An arginine on one of the target's helices is the busiest residue at this site, with two of the binder's glutamates and a methionine gathered around it. The target is a bacterial PilT protein domain protein, and its partner is a 94-residue minibinder. Every structure and binding change I describe is a computational prediction, not an observation.

The target sequence: MYAIDTNVLIRYIIEDDPEQAQKATEAIEQLTTEKQGFISCIVLCELNWVLKTAYKISKPERVATLQKVLSVPVFEIEQLDCCLKALRRYEKGKADFSDYLIQQIGEKHGYEILLTFDQKASRETGFQCPF

The starting binder: MEEYAKEYGLSLRKVKNIYKQVEILNMNGKSAKEIAKEVDRLAREMGLSGENLVKMKIVGMKFLAEFKEDEGEDASEAYKEVKELEEELEKMQN

Computed backbone of the complex, before any changes:
């Protein structure tokens, strides 16, 4: 059972370096339903950030990419329910994916409100601006 | 997820895979009927048959109902599927 970092996942998805893409594919193809690859919340947030800033991929395409990653049967997703709810809210909302994920994890632990300085995000359920 | 896996005697990993597939299909606008067909296909692909296949289909449609309710959407089609499958399971256990 292996944890997968963001760069391995990027090379698997974005085949802009054929040699690294081949190595990433070989590593991921060794995974099975019995020996899964672990995808952390941090990796998902970092993936979205890199696709946005380095690859200039649109929000709809980033949402679709995150859906594909979450759907992989051999991936064990940290806080799977929080990740899926955050992605659903991200698709429809104006806050960043990481903000929705932080809010969902907090809510799961009994902390229903995320404090944020983002005034637009503060109007959404579960967010509040401190001023 | 853990609770359904225990309740129905199903693999947690398989239940988690159904959970994520159902939500993604729901996000992409698939109907309850389309999702039911996909859950059947995925459960069979996972090697489930007989009672365990029906149990996984029940779990998948219960997830859909919960996702619909969380969004404030109509869950009646999902609950209808759950009821039909629960009746099917009951007949198999007699």
């Amino acid at each position: 059972m292996y944890a997968i970092d963001t760069n391995v996942l990027i090379r698997y998805i974005i085949e802009d370096d054929p040699e690294q893409a081949q190595k990433a594919t070989e590593a991921i193809e060794q995974l099975t339903t019995e020996k899964q690859g672990f995808i952390s919340c941090i990796v998902l947030c970092e993936l979205n950030w890199v696709l946005k800033t380095a690859y200039k991929i649109s929000k709809p395409e980033r949402v679709a990419t995150l859906q594909k990653v979450l759907s992989v049967p051999v991936f064990e997703i940290e806080q799977l329910d929080c990740c899926l709810k955050a992605l659903r809210r991200y698709e429809k909302g104006k806050a960043d994916f990481s903000d929705y994920l932080i809010q969902q994890i907090g809510e799961k632990h009994g902390y229903e409100i995320l404090l944020t300085f983002d005034q637009k995000a503060s109007r959404e359920t579960g967010f509040q601006c401190p001023f | 997820m853990e609770e359904y896996a225990k309740e129905y005697g199903l693999s947690l990993r398989k239940v988690k895979n159904i959970y994520k597939q159902v939500e993604i299909l729901n996000m992409n606008g698939k109907s309850a009927k389309e999702i039911a067909k996909e859950v059947d296909r995925l459960a069979r692909e996972m090697g489930l048959s007989g009672e365990n296949l029906v149990k996984m289909k029940i779990v998948g449609m219960k997830f859909l109902a919960e996702f619909k309710e969380d969004e404030g959407e109509d869950a009646s089609e999902a609950y209808k599927e759950v009821k039909e499958l629960e009746e099917e399971l009951e007949k198999m256990q007699n």

That arginine is the target's Arg88. Nearby lie its Leu80, Leu84 and Leu87, and further along, exposed backbone between Leu70 and Phe75. The binder lays its second helix across this surface, while its fourth helix reaches Arg88 and Lys92. Each mutant is made from, and compared with, the best design so far, which I call the baseline.

## Mutant 1: position 24

The predicted outcome of isoleucine 24 to tyrosine is a loss of binding. On the binder's second helix, Ile24 rests against the target's Gln67 and Ser71. Tyrosine keeps both and reaches Lys68, but the binder's Lys20 loses its hydrogen bond to the target's Leu70 backbone. The larger ring may nudge the helix out of place.

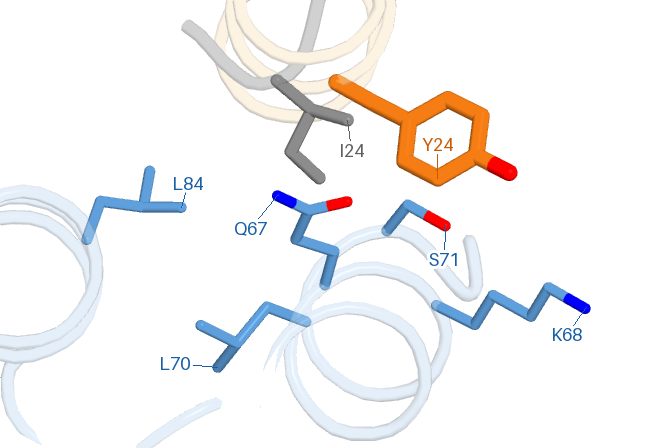
Isoleucine 24 (gray) to tyrosine (orange), with the target's Gln67, Lys68 and Ser71 in blue. Throughout, dashed lines are the polar contacts of just the one model drawn; a bond that most other predictions lack is treated as absent in the text.

## Mutant 2: position 28

For the asparagine 28 to proline mutant, predicted binding deteriorates sharply. Asn28 donates or accepts a hydrogen bond at the target's Gln67, and the mutant has no reliable placement. Proline cannot make that side-chain bond and tends to disrupt helices, so either effect could be responsible.

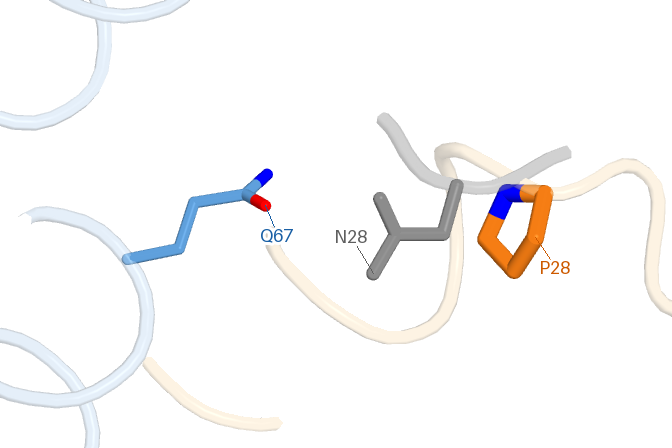
Asparagine 28 to proline, beside the target's Gln67.

## Mutant 3: positions 13 and 19

Here is the binder carrying arginine 13 to tyrosine and tyrosine 19 to glycine, which roughly matches the baseline in predicted binding. Position 13 trades a hydrogen bond to the target's Thr33 backbone for one to the backbone of Pro73. Glycine gives up nearly all of Tyr19's contact with the target's Leu80, Asp81 and Leu84, while salt bridges form elsewhere. Gains and losses may cancel, and neither mutation is kept.

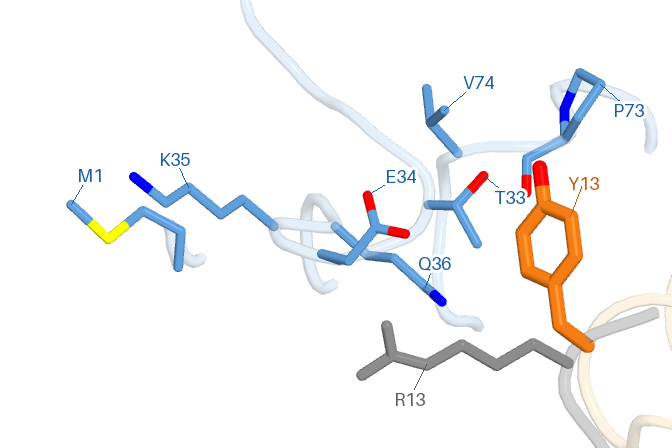
Arginine 13 to tyrosine, near the target's Thr33, Gln36 and Pro73.

## Mutant 4: positions 13 and 27

Modelled affinity after arginine 13 to glutamate and methionine 27 to leucine stands far below the baseline's. Arg13 bonds to the target's Thr33 backbone, and Met27 lies across its Leu87, Arg88 and Glu91. The mutant's docking is uncertain. Glutamate cannot donate that hydrogen bond and leucine has less reach than methionine, but I cannot separate their effects.

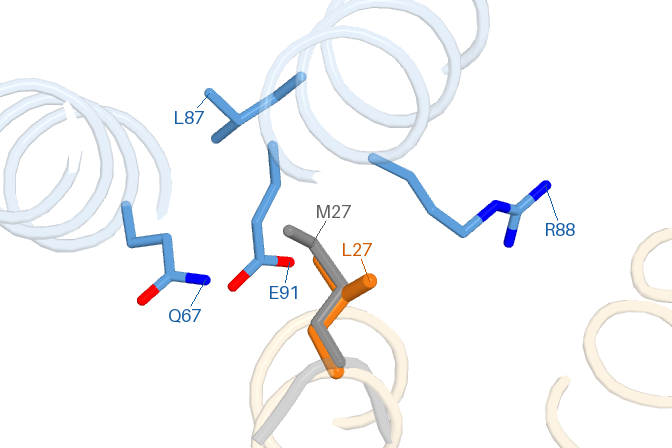
Methionine 27 to leucine, laid onto the earlier design's pose, with the target's Leu87, Arg88 and Glu91.

## Mutant 5: position 71

I'd call glutamate 71 to asparagine about neutral for predicted binding. On the fourth helix, Glu71 forms salt bridges with the target's Arg88 and Lys92. Asparagine loses both but still leans on Arg88, suggesting that the charge is dispensable in this design. The baseline keeps its glutamate.

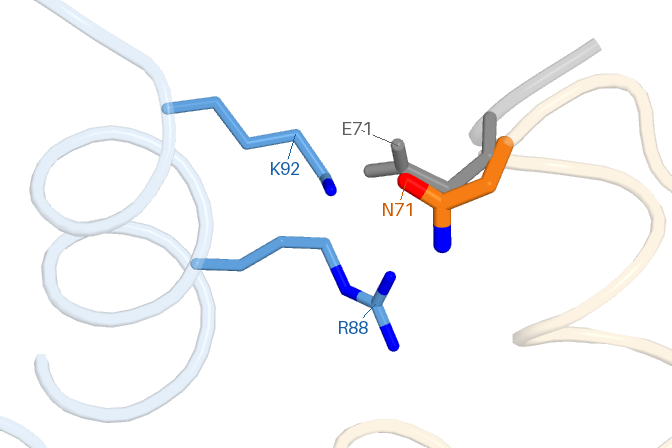
Glutamate 71 to asparagine, facing the target's Arg88 and Lys92.

## Mutant 6: positions 17 and 71

Once we change asparagine 17 to serine and glutamate 71 to arginine, the modelled interaction is badly undermined. No trustworthy complex emerges. Serine may fall short of the target's Pro73, which Asn17 touches, and arginine would bring positive charge toward the target's Arg88 and Lys92. Either could hurt.

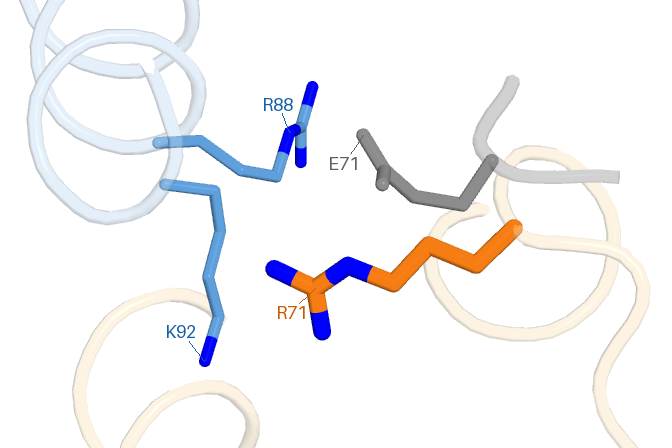
Glutamate 71 to arginine, with the target's Arg88 and Lys92.

## Mutant 7: positions 17 and 24

The computed outcome of asparagine 17 to valine with isoleucine 24 to glutamate is a large loss of binding. The original residues touch the target's Pro73, Gln67 and Ser71, while the new ones cannot be placed with confidence. Burying a charge where isoleucine sat is plausibly costly, though the branched valine may contribute.

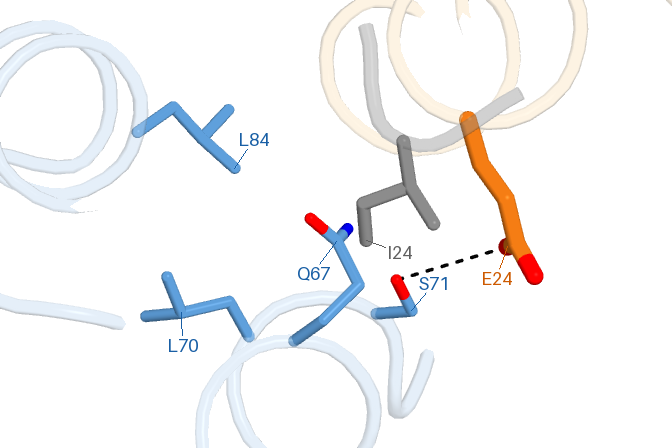
Isoleucine 24 to glutamate, among the target's Gln67, Leu70, Ser71 and Leu84.

## Mutant 8: position 17

For the asparagine 17 to lysine mutant, binding is expected to deteriorate greatly. Asn17 sits against the target's loop at Pro73, and with lysine the binder finds no convincing seat. Perhaps a long, charged side chain fits poorly there, although the modest original contact does not explain so large a loss.

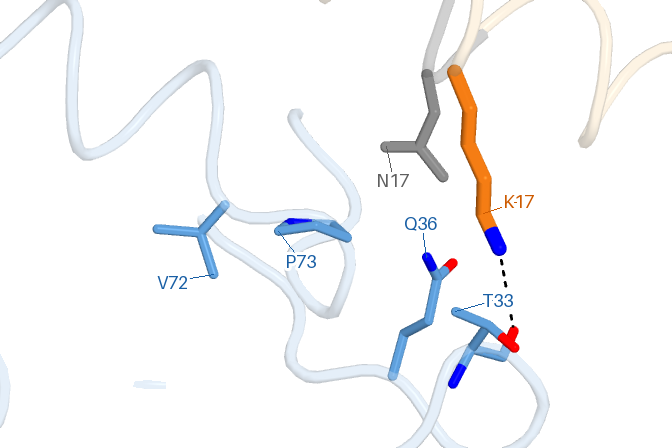
Asparagine 17 to lysine, near the target's Val72 and Pro73.

## Mutant 9: position 23

Here is the binder carrying glutamate 23 to phenylalanine, which far outperforms the baseline in predicted binding. Glu23 touches the target's Leu84 and forms a salt bridge with Arg88. Phenylalanine gives up that bridge and lies against Leu84, Lys85 and Arg88, and the binder's Ile24 now reaches Leu84 too.

Lysine and arginine have long hydrocarbon stems beneath their charged tips. Together with leucine, these probably make a greasy surface that suits a ring better than a carboxylate. This mutant becomes the baseline.

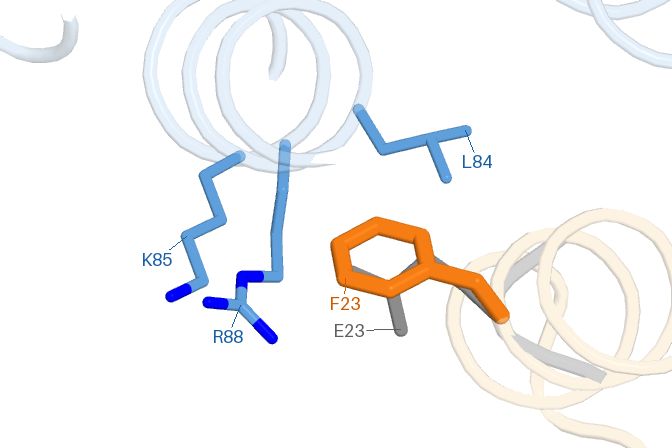
Glutamate 23 to phenylalanine, with the target's Leu84, Lys85 and Arg88.

## Mutant 10: position 24

Predicted affinity after isoleucine 24 to tyrosine, now beside Phe23, stands far below the baseline's. Ile24 is nestled among the target's Gln67, Leu70, Ser71 and Leu84, and tyrosine leaves the binding mode unresolved. This mutation has lost in both backgrounds, which suggests the space is too tight for it.

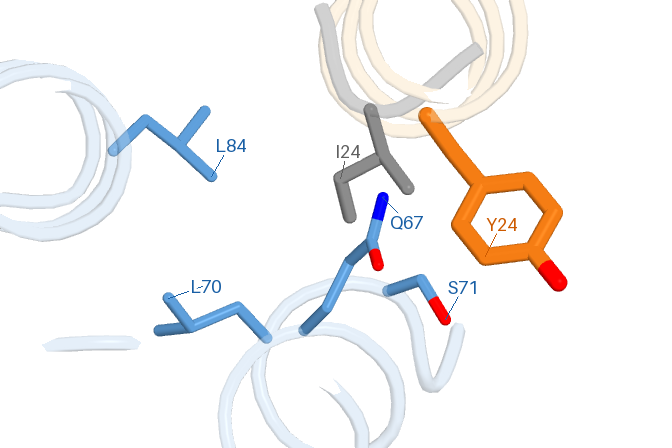
Isoleucine 24 to tyrosine, among the target's Gln67, Leu70, Ser71 and Leu84.

## Mutant 11: positions 70 and 71

I'd call aspartate 70 to phenylalanine with glutamate 71 to asparagine a heavy loser for predicted binding. Asp70 has no steady partner, whereas phenylalanine meets the target's Lys85 and Arg89. But position 71 loses its salt bridges, and the binder's Lys20 lets go of the target's Phe75 backbone. Asn71 was tolerated earlier, so either the new ring disturbs the fit or Glu71 matters more in this baseline.

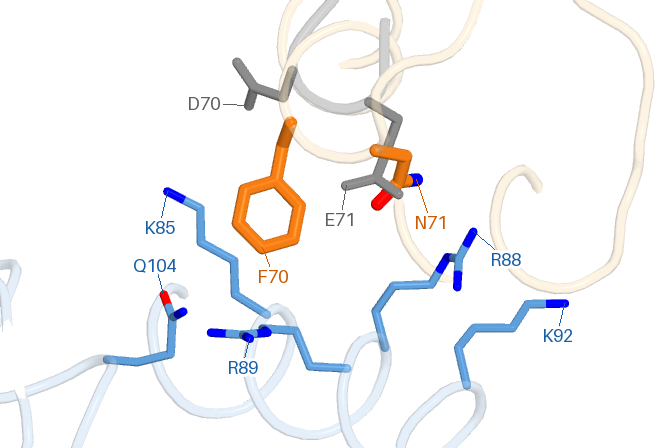
Aspartate 70 to phenylalanine and glutamate 71 to asparagine, with the target's Lys85, Arg88, Arg89 and Lys92.

## Mutant 12: positions 16 and 23

Once we change lysine 16 to glutamate and phenylalanine 23 to methionine, the computed interaction is severely undermined. The new contacts are too uncertain to read. Lys16 forms a salt bridge with the target's Glu76, so glutamate probably turns attraction into repulsion. Flexible methionine may also cover the target's Leu84 less well than the ring does.

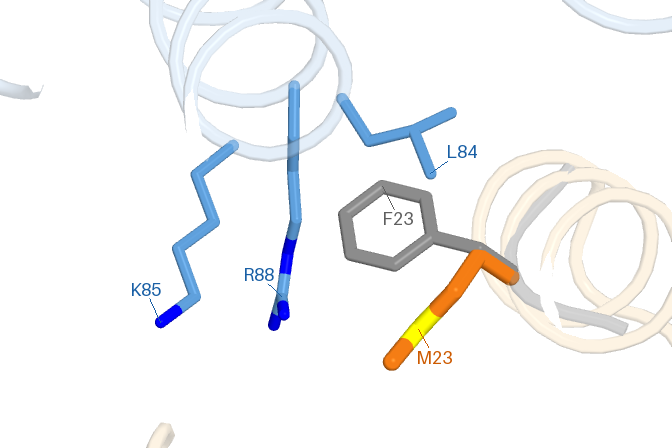
Phenylalanine 23 to methionine, with the target's Leu84, Lys85 and Arg88.

## Mutant 13: positions 16 and 20

The predicted outcome of lysine 16 to asparagine with lysine 20 to arginine is a loss of binding. Arg20 preserves lysine's hydrogen bonds to the target's backbone at Leu70, Val72 and Phe75. Asn16 loses the bridge to the target's Glu76 and only grazes Leu80, and the binder's Glu71 parts from the target's Lys92. Those missing charge pairs are the likelier cause.

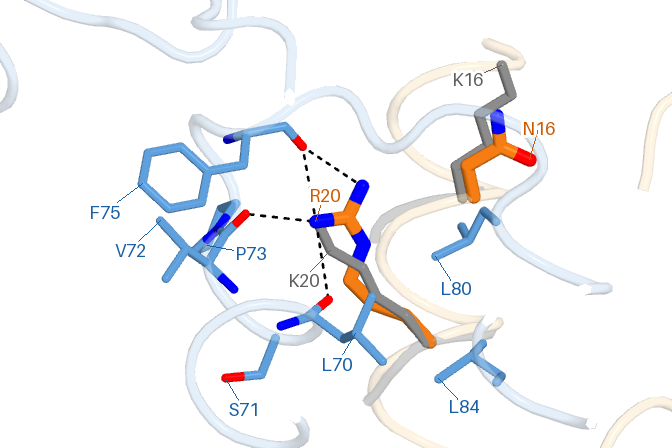
Lysine 16 to asparagine and lysine 20 to arginine, with the target's Leu70, Val72, Phe75 and Leu80.

## Mutant 14: positions 19 and 20

With tyrosine 19 to phenylalanine and lysine 20 to histidine, modelled binding deteriorates steeply. No dependable arrangement emerges. Tyr19, against the target's Asp81 and Leu84, loses only a hydroxyl. I suspect the histidine more, since it is shorter than lysine and mostly uncharged, and so less suited to reaching backbone carbonyls. Neither mutation is tested alone, though.

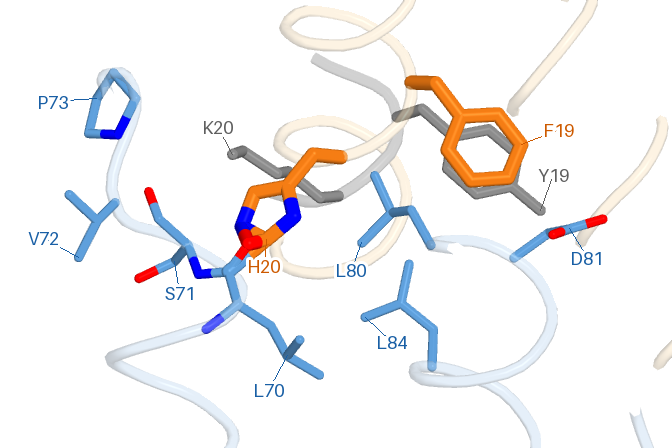
Tyrosine 19 to phenylalanine and lysine 20 to histidine, with the target's Leu70, Val72, Asp81 and Leu84.

## Mutant 15: positions 24 and 71

Here is the binder carrying isoleucine 24 to serine and glutamate 71 to tryptophan, which falls far short of the baseline in predicted binding. Serine hydrogen-bonds to the target's Gln67 but abandons the packing against Leu70, Ser71 and Leu84. Tryptophan touches the target's Arg88 without forming salt bridges. The new polar contacts apparently cannot repay these combined losses.

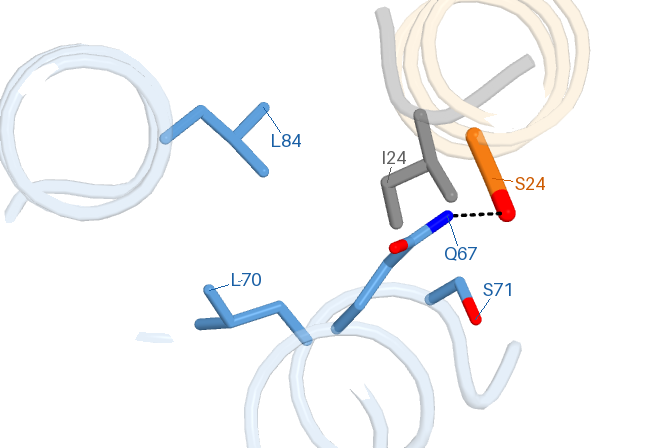
Isoleucine 24 to serine, with the target's Gln67, Leu70, Ser71 and Leu84.

## Mutant 16: positions 16 and 23

Computed affinity after lysine 16 to glutamate and phenylalanine 23 to tryptophan stands far below the baseline's. Where this binder would sit is unclear. Tryptophan may be too bulky for Phe23's place on the target's Leu84, Lys85 and Arg88. However, the charge reversal facing the target's Glu76 is shared with mutant 12 and could explain both results.

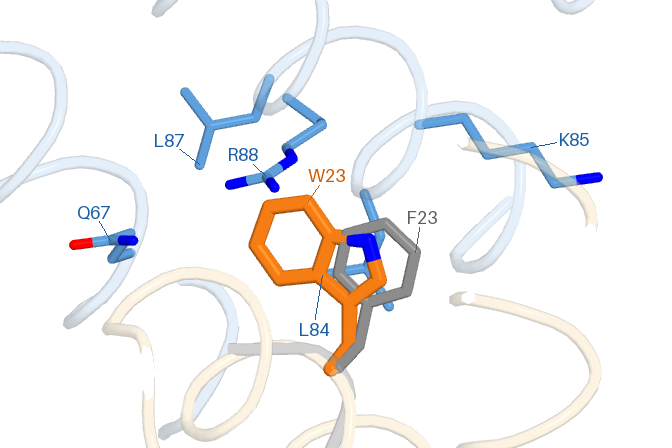
Phenylalanine 23 to tryptophan, with the target's Leu84, Lys85, Leu87 and Arg88.

## Mutant 17: positions 20 and 67

I'd call lysine 20 to arginine with phenylalanine 67 to tyrosine a winner for predicted binding. Arginine, a versatile hydrogen-bond donor, keeps the bonds to the target's Leu70, Val72 and Phe75 backbone. On the fourth helix, Phe67 only brushes the target's Arg88, whereas tyrosine settles against it. That added contact may help, but neither mutation is isolated. Both join Phe23 in the new baseline.

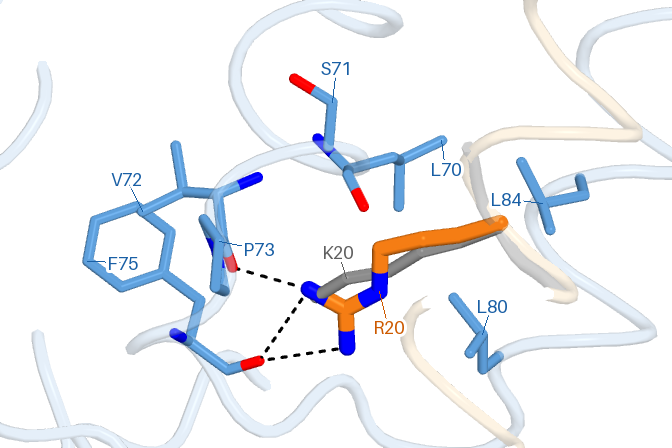
Lysine 20 to arginine, with the target's Leu70, Ser71, Val72 and Phe75.

## Mutant 18: position 71

Once we change glutamate 71 to alanine, the predicted interaction is greatly weakened. Alanine loses the bridges to the target's Arg88 and Lys92 and scarcely reaches Arg88, and the binder's Tyr67 loses its packing there too. Asparagine, tolerated in the starting design, still lay against that arginine, so contact may matter here as well as charge. Glu71 stays.

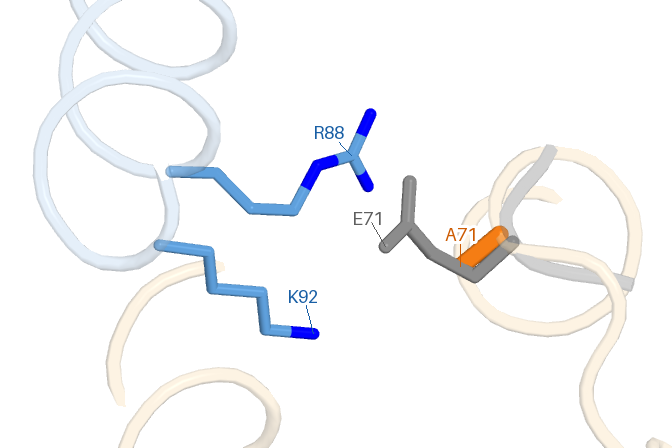
Glutamate 71 to alanine, with the target's Arg88 and Lys92.

## What the target wants

The best design overall is mutant 17, which carries glutamate 23 to phenylalanine, lysine 20 to arginine and phenylalanine 67 to tyrosine. It is predicted to bind far better than the start, with a confidently modelled interface.

Its sequence: MEEYAKEYGLSLRKVKNIYRQVFILNMNGKSAKEIAKEVDRLAREMGLSGENLVKMKIVGMKFLAEYKEDEGEDASEAYKEVKELEEELEKMQN

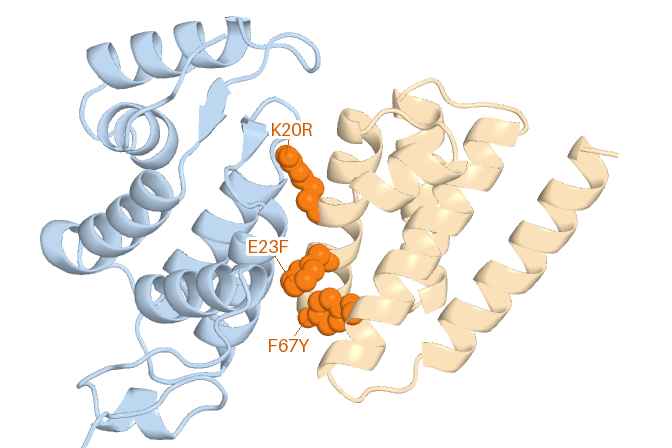
The final complex, with the target pale blue, the binder pale orange and the side chains that differ from the start as orange spheres.

The predictions favor a hydrophobic center on the binder's second helix. The clearest gain is phenylalanine at 23, over the target's Leu84, Lys85 and Arg88, flanked by isoleucine at 24 and methionine at 27. They also favor a long, positive hydrogen-bond donor at 20 for the target's exposed backbone, and probably lysine at 16 for its Glu76, though both lessons rest on paired mutations. The binder's asparagines at 17 and 28 are worth keeping, and on its fourth helix, tyrosine at 67 and glutamate at 71 help enclose the target's Arg88.

The single mutations argue against tyrosine at 24, lysine at 17, proline at 28 and alanine at 71. With less certainty, the pairs warn against reversing the charge at 13, 16 or 71, placing histidine at 20, or making 24 polar.